Interviewer: How does an antibody grip a surface where charged side chains crowd around small greasy patches, and where stretches of backbone lie open between them? That is the problem posed by this site on an ANTAR domain-containing response regulator from unclassified Mesotoga, built from helices and the loops beside them. The sequence may be one domain of the full protein.
Target sequence: MDNSLNILIAEDEYIVLRGLKETLIGLGHNVIGEAMDGETFVKLALEKDPDLLIVDINLPALSGIEAIERIGKVKLVPSIIVTGYSSEETVKRANSAG
Starting antibody, heavy chain (HC) and light chain (LC) variable domains: VH: QVQLQQSRAELARPGASVKMSCKASGYTFTKYNMQWVKQRPGQALEWIGYINPANGKSKNNQKFKDKATLTADKSSSTAYMQLSSLTSDDSAVYYCARLGANNVYWGQGTTLTVSS VL: DIVLTQSPAILSVTPGDSVSLSCRASQSVLIFLHWYQQRSHESPRLLITYASTLASGIPSRFSGNGSGTDFTLNINSVETEDFGMYFCQQFYDVPFTFGGGTKLEIK

The predicted pose of the binder on its target:
Amino acid sequence: MDNSLNILIAEDEYIVLRGLKETLIGLGHNVIGEAMDGETFVKLALEKDPDLLIVDINLPALSGIEAIERIGKVKLVPSIIVTGYSSEETVKRANSAG
Amino acid sequence: QVQLQQSRAELARPGASVKMSCKASGYTFTKYNMQWVKQRPGQALEWIGYINPANGKSKNNQKFKDKATLTADKSSSTAYMQLSSLTSDDSAVYYCARLGANNVYWGQGTTLTVSS
Amino acid sequence: DIVLTQSPAILSVTPGDSVSLSCRASQSVLIFLHWYQQRSHESPRLLITYASTLASGIPSRFSGNGSGTDFTLNINSVETEDFGMYFCQQFYDVPFTFGGGTKLEIK
């Protein structure tokens, strides 16, 4: 509980997004926002106060890399960029980061 | 409750340098870049650049690359901008700002006058 | 650099009139656009963010619309305190450029 993170996630495939969310919640983290495109992801990241960003490299409107770069010009949040990794690998990396 | 308090007005001669400050309070200083903006009298705002107070790295508008040096001191929650090789074109009000989506916080501005 | 072109440069109106101010970007900035008001001798005041979201404490007579390259700030029934300068700023990419401004003045 004391190692709980407020996490914002972005993935353009609903089933993958849902699976990642469920796994993170199961590990005791809070998923404070979800996005399926880069524009929404940037908006949520600037509006909310996440501890960690997890974003797929392939997103509509803005790629995951482009989104992280734009967020970083304003707000400084640790990030994990996913490219082809499973939800399980992404969760392992998030736990290792925090 | 977020406040950006800027240093007092400056009077300088051509060719000199000045360093102005922006003291932040009411938020975690290292979580946001500090932006700097120039406004000459009756003219539009110009974005100068930002300083990342967590790591000390800056990004400048190419127009100001050799003019403005941006730094920050984490321990005092203060950002600094040094302007070098001053000319009359540098006479302006300079603002610090913390950008965000829902709130943008501006300092009150520091007026620089460069006169011979 | 992304250039923001505001028009008109000067808009002369009588209190009670409704007005629209234009900001046009040289390339898409999606919805990442601020509108500011600046009165004489003051710091800019945020009016609108994300092209259309009203900032906290701003009267509902202000509204914004647009996305991509074409943006509009609307002021419904201008009040005497509304006269001054209006600027747009894109926050899509650095440099976070500003428009040249529109001066709203009393006719």

Designer: The binder has to pair the charges, cover the grease and satisfy the exposed backbone, all at once. Residues are numbered sequentially along each chain. The structures and the binding effects discussed here are computed, plausible perhaps, but not measured. Each substitution is tried on the best design so far, which I call the parent.

Interviewer: Start with CDR-H1 of the heavy chain. What about Y32D?

Designer: In the parent, HC Tyr32 lies against the target's Lys75. Y32D brings a large predicted loss, so the parent stays. The model gives Asp32 no reliable placement, so there are no new contacts to read. On charge alone, Asp near a lysine looks attractive. The likely trouble is that this short, charged side chain doesn't replace the tyrosine's broad contact.

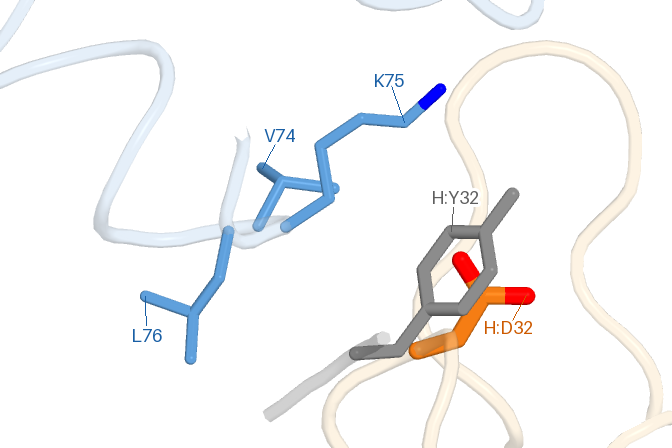
HC Y32D near the target's Val74, Lys75 and Leu76, with the old side chain in gray, the new one in orange and target residues in blue. Here and below, any dashes link polar atoms that lie close in one sampled model; the text follows the consensus of the predictions, so the two can differ.

Interviewer: Now CDR-L1 of the light chain, and L30H?

Designer: LC Leu30 touches the target's Glu39 and Leu62. With histidine there, predicted affinity is about the same, and the parent is kept. His30 holds both contacts and adds a hydrogen bond to Glu39. Nearby, LC Phe32 gains contact with Leu62 while LC Phe91 loses Leu46. The new polar contact may simply be offset by that loss.

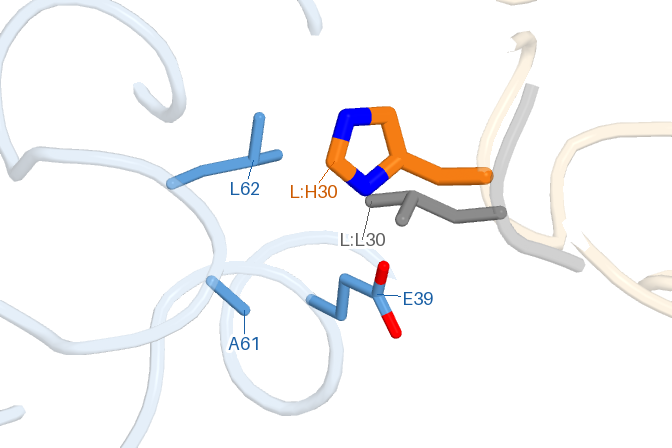
LC L30H beside the target's Glu39, Ala61 and Leu62.

Interviewer: In CDR-L3, what does F96L do?

Designer: LC Phe96 rests on the target's Lys73 and Val74. The substitution is predicted to destabilize the complex badly, and it is dropped. Leu96 has no dependable modelled position. Leucine is still greasy, so the probable shortfall is the size and flat aromatic face of phenylalanine.

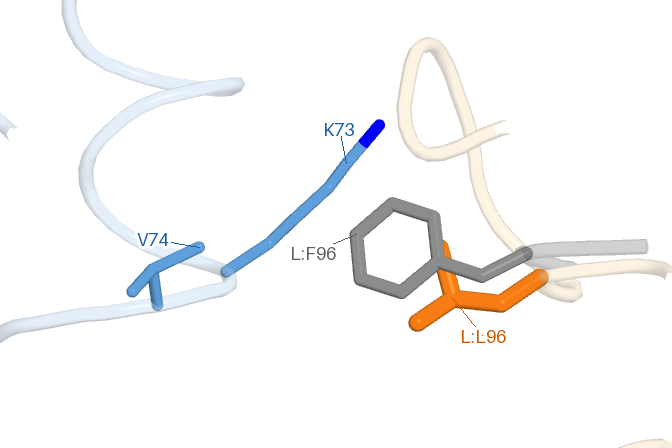
LC F96L beside the target's Lys73 and Val74.

Interviewer: Next is N52Q, in CDR-H2.

Designer: HC Asn52 sits against the target's Leu76. N52Q gives a large predicted gain and becomes part of the new parent. The Gln52 side chain hydrogen-bonds to the backbone of Gly72, and HC Asn33 now also contacts Val74. Glutamine carries the same amide as asparagine on a longer chain, which probably lets it reach that backbone.

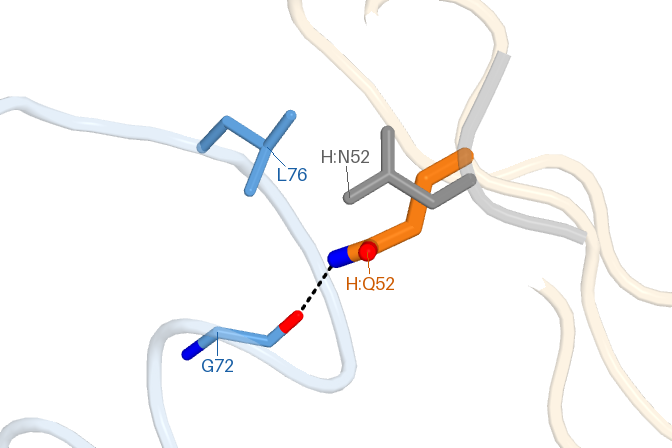
HC N52Q near the target's Gly72 and Leu76.

Interviewer: On that parent, consider Y50F in CDR-L2 of the light chain.

Designer: LC Tyr50 hydrogen-bonds through its side chain to the backbone of the target's Lys43, and it touches Lys43 and Glu47. Predicted affinity is higher with phenylalanine, a plain improvement, so Y50F is carried forward too. The hydrogen bond goes, while Phe50 keeps both neighbors and adds Leu46. Extra greasy contact may outweigh the lost polar one.

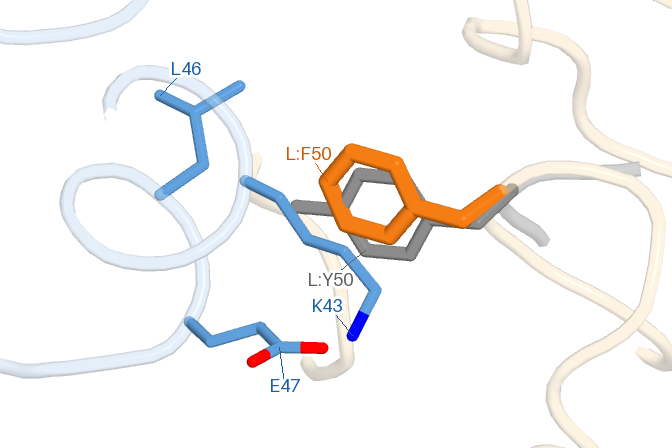
LC Y50F beside the target's Lys43, Leu46 and Glu47.

Interviewer: Back in CDR-H1, what of N33V?

Designer: HC Asn33 is busy: its side chain hydrogen-bonds to the backbone of the target's Gly72 and Lys73, it lies against Val74, and its own backbone bonds with that of Val74. Swapping in valine causes a severe predicted loss, and the parent stands. Val33 keeps the backbone pairing and touches Lys73 and Val74, but it has no polar group to replace the side-chain hydrogen bonds. That is the likely cause, though other contacts shift as well: HC Gln35 loses its hydrogen bond to the backbone of Lys73.

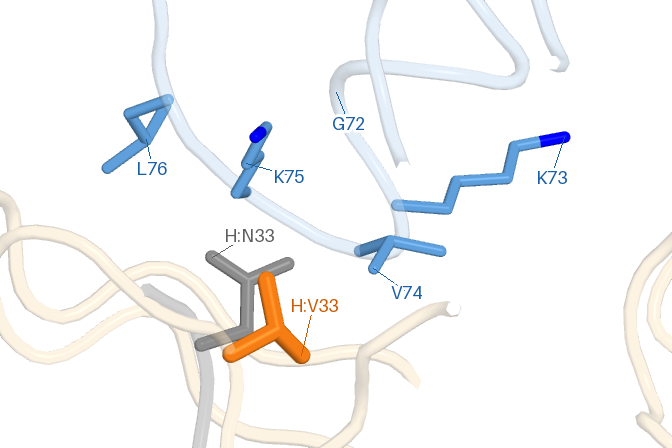
HC N33V among the target's Gly72, Lys73, Val74, Lys75 and Leu76.

Interviewer: And A101M, in CDR-H3?

Designer: HC Ala101 makes small contacts with the target's Leu46 and Glu47. The trial leaves predicted affinity roughly level, so alanine stays. Met101 pairs backbone to backbone with Leu46 and reaches Asp49, and HC Leu99 settles on Val74. The contacts are rearranged rather than clearly improved, which fits a flat result.

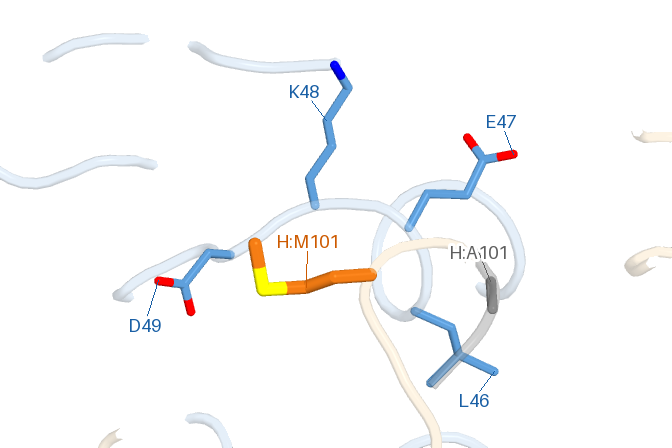
HC A101M near the target's Leu46, Glu47, Lys48 and Asp49, with the old binder laid onto the new pose.

Interviewer: Staying in that loop, how about L99Q?

Designer: In the parent, HC Leu99 only grazes the target's Val74. L99Q is predicted to stabilize the complex, a plain gain, and it joins the parent. Gln99 sits more firmly against Val74, yet HC Gln35 loses its hydrogen bond to the backbone of Lys73 and HC Ala101 loses Leu46. The contacts don't fully account for the gain.

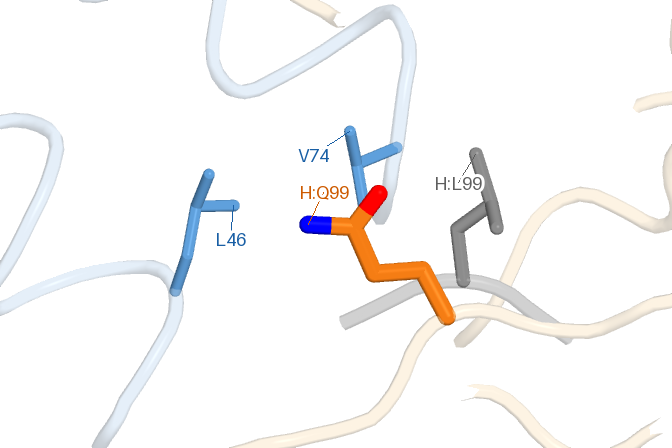
HC L99Q beside the target's Leu46 and Val74.

Interviewer: Over in CDR-L3, take Y92D.

Designer: LC Tyr92 engages the target's Arg70 three ways: a hydrogen bond from its backbone, another from its side chain, and direct packing. With aspartate, the prediction hardly moves, and tyrosine is retained. Asp92 forms a salt bridge with Arg70 in place of those contacts. Opposite charges plausibly make up for what the ring gave.

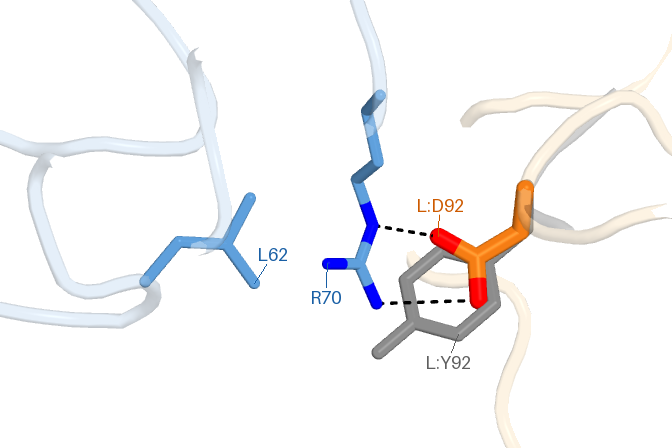
LC Y92D beside the target's Leu62 and Arg70.

Interviewer: LC position 50 again, this time F50Y on the current parent.

Designer: LC Phe50 covers the target's Lys43, Leu46 and Glu47. Restoring tyrosine makes no real difference to predicted affinity, so phenylalanine remains. Tyr50 touches Lys43 and Glu47 but not Leu46, and the earlier hydrogen bond to the Lys43 backbone doesn't return. The advantage of phenylalanine seen before is therefore uncertain; it may depend on the rest of the design.

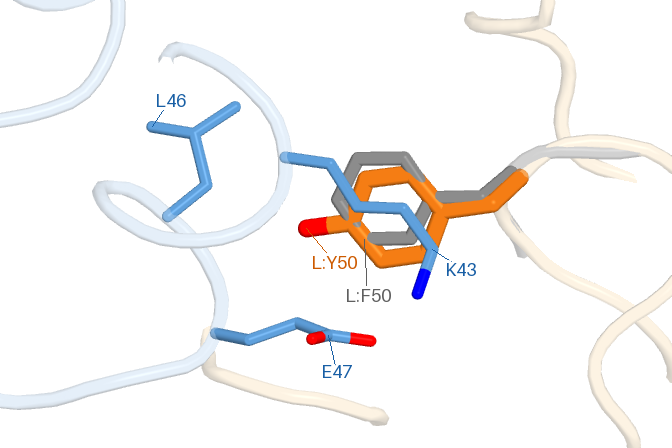
LC F50Y beside the target's Lys43, Leu46 and Glu47.

Interviewer: Then F50V, at the same place?

Designer: The starting contacts are the same: Lys43, Leu46 and Glu47. Here the predicted loss is large, and valine is rejected. Val50 touches only Lys43. Both aromatic residues span more of this patch, so valine is probably too small for it.

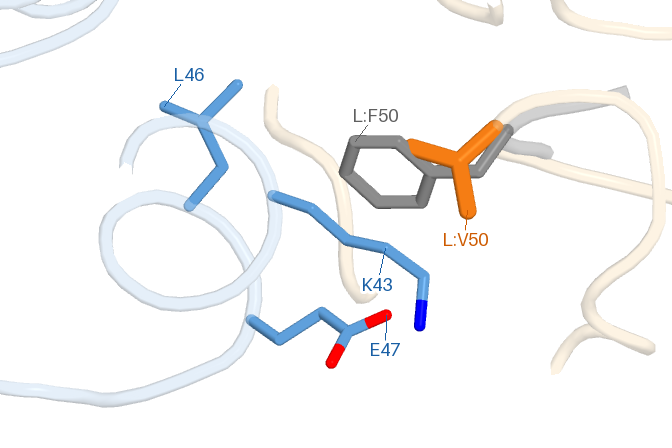
LC F50V beside the target's Lys43, Leu46 and Glu47.

Interviewer: What about D93F, in CDR-L3?

Designer: LC Asp93 forms a salt bridge with the target's Lys73. Phenylalanine is predicted to weaken binding greatly, and the parent is unchanged. Phe93 merely brushes Arg70, and LC Tyr92 loses its side-chain hydrogen bond to Arg70. Leaving Lys73 without its acidic partner is the likeliest cost.

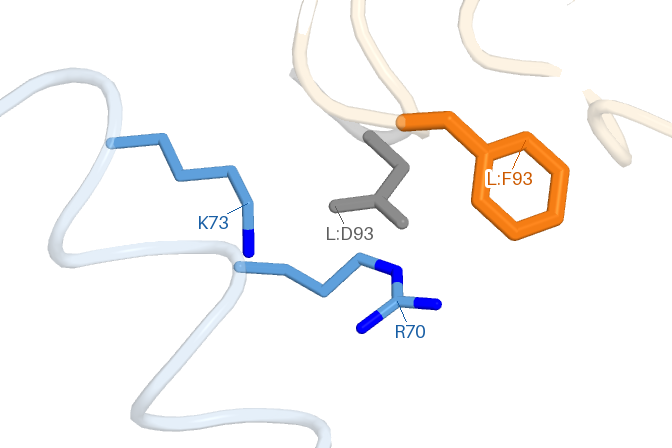
LC D93F near the target's Arg70 and Lys73.

Interviewer: HC position 33 comes up again, with N33H.

Designer: Asn33 still makes its side-chain hydrogen bonds to the backbone of Gly72 and Lys73, beside Val74. N33H produces another large predicted loss, so asparagine stays. His33 keeps the bond to Gly72 and the backbone pairing with Val74, and it touches Lys73, Val74, Lys75 and Leu76. It lacks the bond to the Lys73 backbone, as valine did, and HC Gln52 loses its own bond to Gly72. More contact evidently doesn't compensate; the bulkier ring may disturb its neighbors.

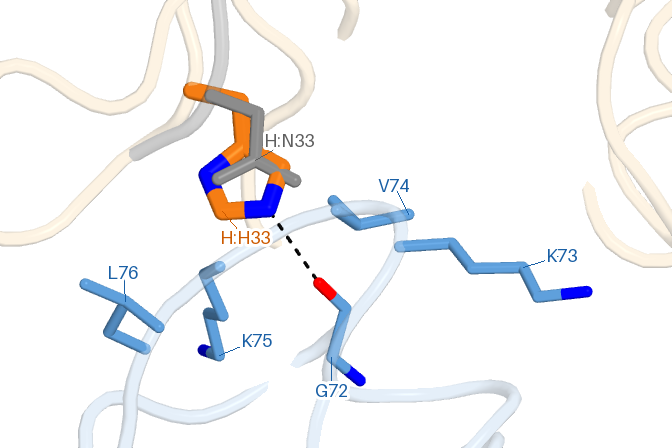
HC N33H among the target's Gly72, Lys73, Val74, Lys75 and Leu76.

Interviewer: At the edge of CDR-H1, T30Y?

Designer: HC Thr30 makes only a glancing contact with the target's Leu76. Predicted affinity is essentially unchanged, and threonine is kept. Tyr30 finds no lasting contact with the target, so its added size and aromaticity probably have nothing to act on.

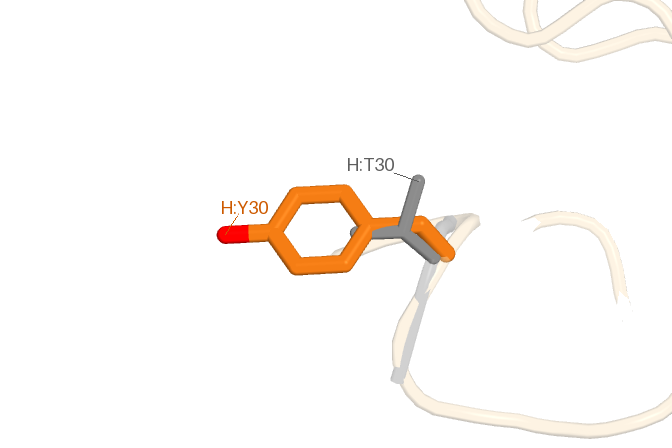
HC T30Y, with no target residue close enough to be drawn.

Interviewer: And Y32Q, one more substitution at HC position 32?

Designer: Tyr32 rests against Lys75, as at the start. Glutamine comes out about even in the prediction, so the parent keeps tyrosine. Gln32 also lies against Lys75. An aromatic ring thus seems dispensable here; a longer, neutral side chain may do where the short, charged aspartate doesn't.

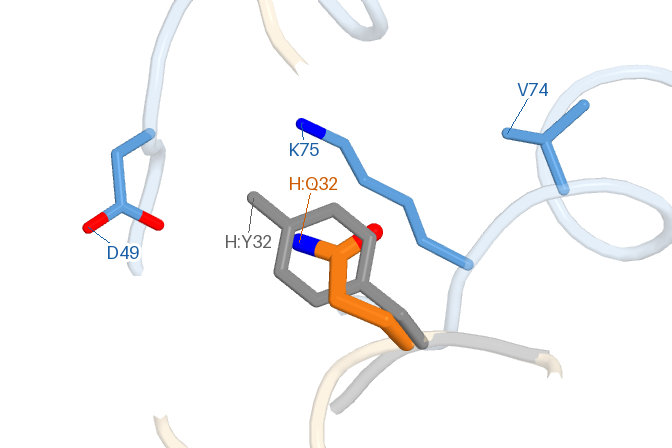
HC Y32Q near the target's Asp49, Val74 and Lys75.

Interviewer: In CDR-H3, what does N102R do?

Designer: HC Asn102 scarcely meets the target's Glu47. The trial yields no meaningful predicted change, and asparagine stays. Arg102 has the opposite charge to Glu47, but the model shows no steady contact between them, so that attraction probably goes unused.

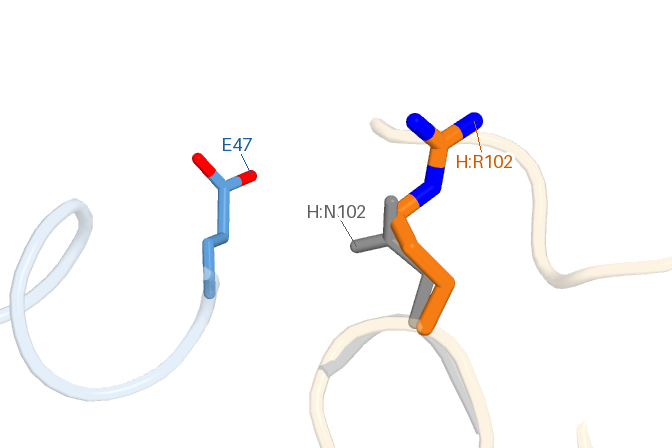
HC N102R near the target's Glu47.

Interviewer: Which design stands at the end?

Designer: The best one carries N52Q and L99Q in HC and Y50F in LC. Its predicted affinity is far higher than that of the starting antibody.
Final antibody, HC and LC: VH: QVQLQQSRAELARPGASVKMSCKASGYTFTKYNMQWVKQRPGQALEWIGYIQPANGKSKNNQKFKDKATLTADKSSSTAYMQLSSLTSDDSAVYYCARQGANNVYWGQGTTLTVSS VL: DIVLTQSPAILSVTPGDSVSLSCRASQSVLIFLHWYQQRSHESPRLLITFASTLASGIPSRFSGNGSGTDFTLNINSVETEDFGMYFCQQFYDVPFTFGGGTKLEIK

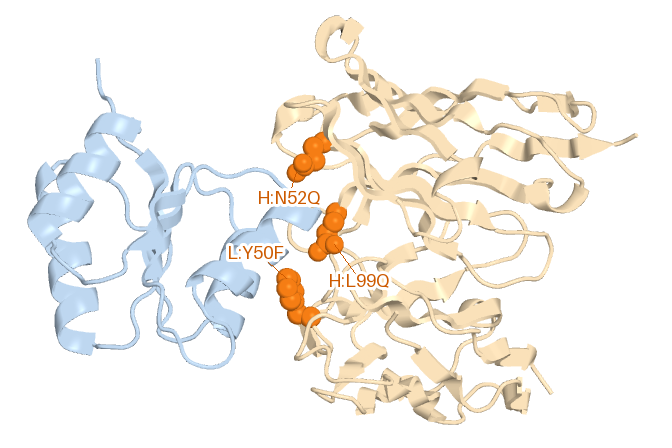
The whole final complex, target in pale blue and binder in pale orange, with the side chains that differ from the start as orange spheres.

Interviewer: So what does this target want from a binder?

Designer: The predictions favor polar side chains that reach the open backbone around Gly72 and Lys73. HC position 33 wants asparagine; valine and histidine both cost heavily, even with the backbone pairing to Val74 intact. HC position 52 favors glutamine, long enough to reach Gly72.

The charges want partners. LC Asp93 answers Lys73, and a greasy replacement does badly. At LC position 92, facing Arg70, either tyrosine or aspartate serves.

The greasy patches want broad side chains. LC position 96 favors phenylalanine over leucine against Lys73 and Val74. LC position 50 needs an aromatic residue over Lys43 and Glu47: valine falls short, while the choice between phenylalanine and tyrosine stays open. HC position 99 favors glutamine over leucine beside Val74, for reasons the contacts leave unclear.

At HC position 32, tyrosine or glutamine suits Lys75, and aspartate is best avoided. Changes at HC positions 30, 101 and 102 and LC position 30 promise little, at least with the residues tried. Other contacts, such as the salt bridge from HC Lys31 to Asp49, are never tested here, so their importance remains a guess.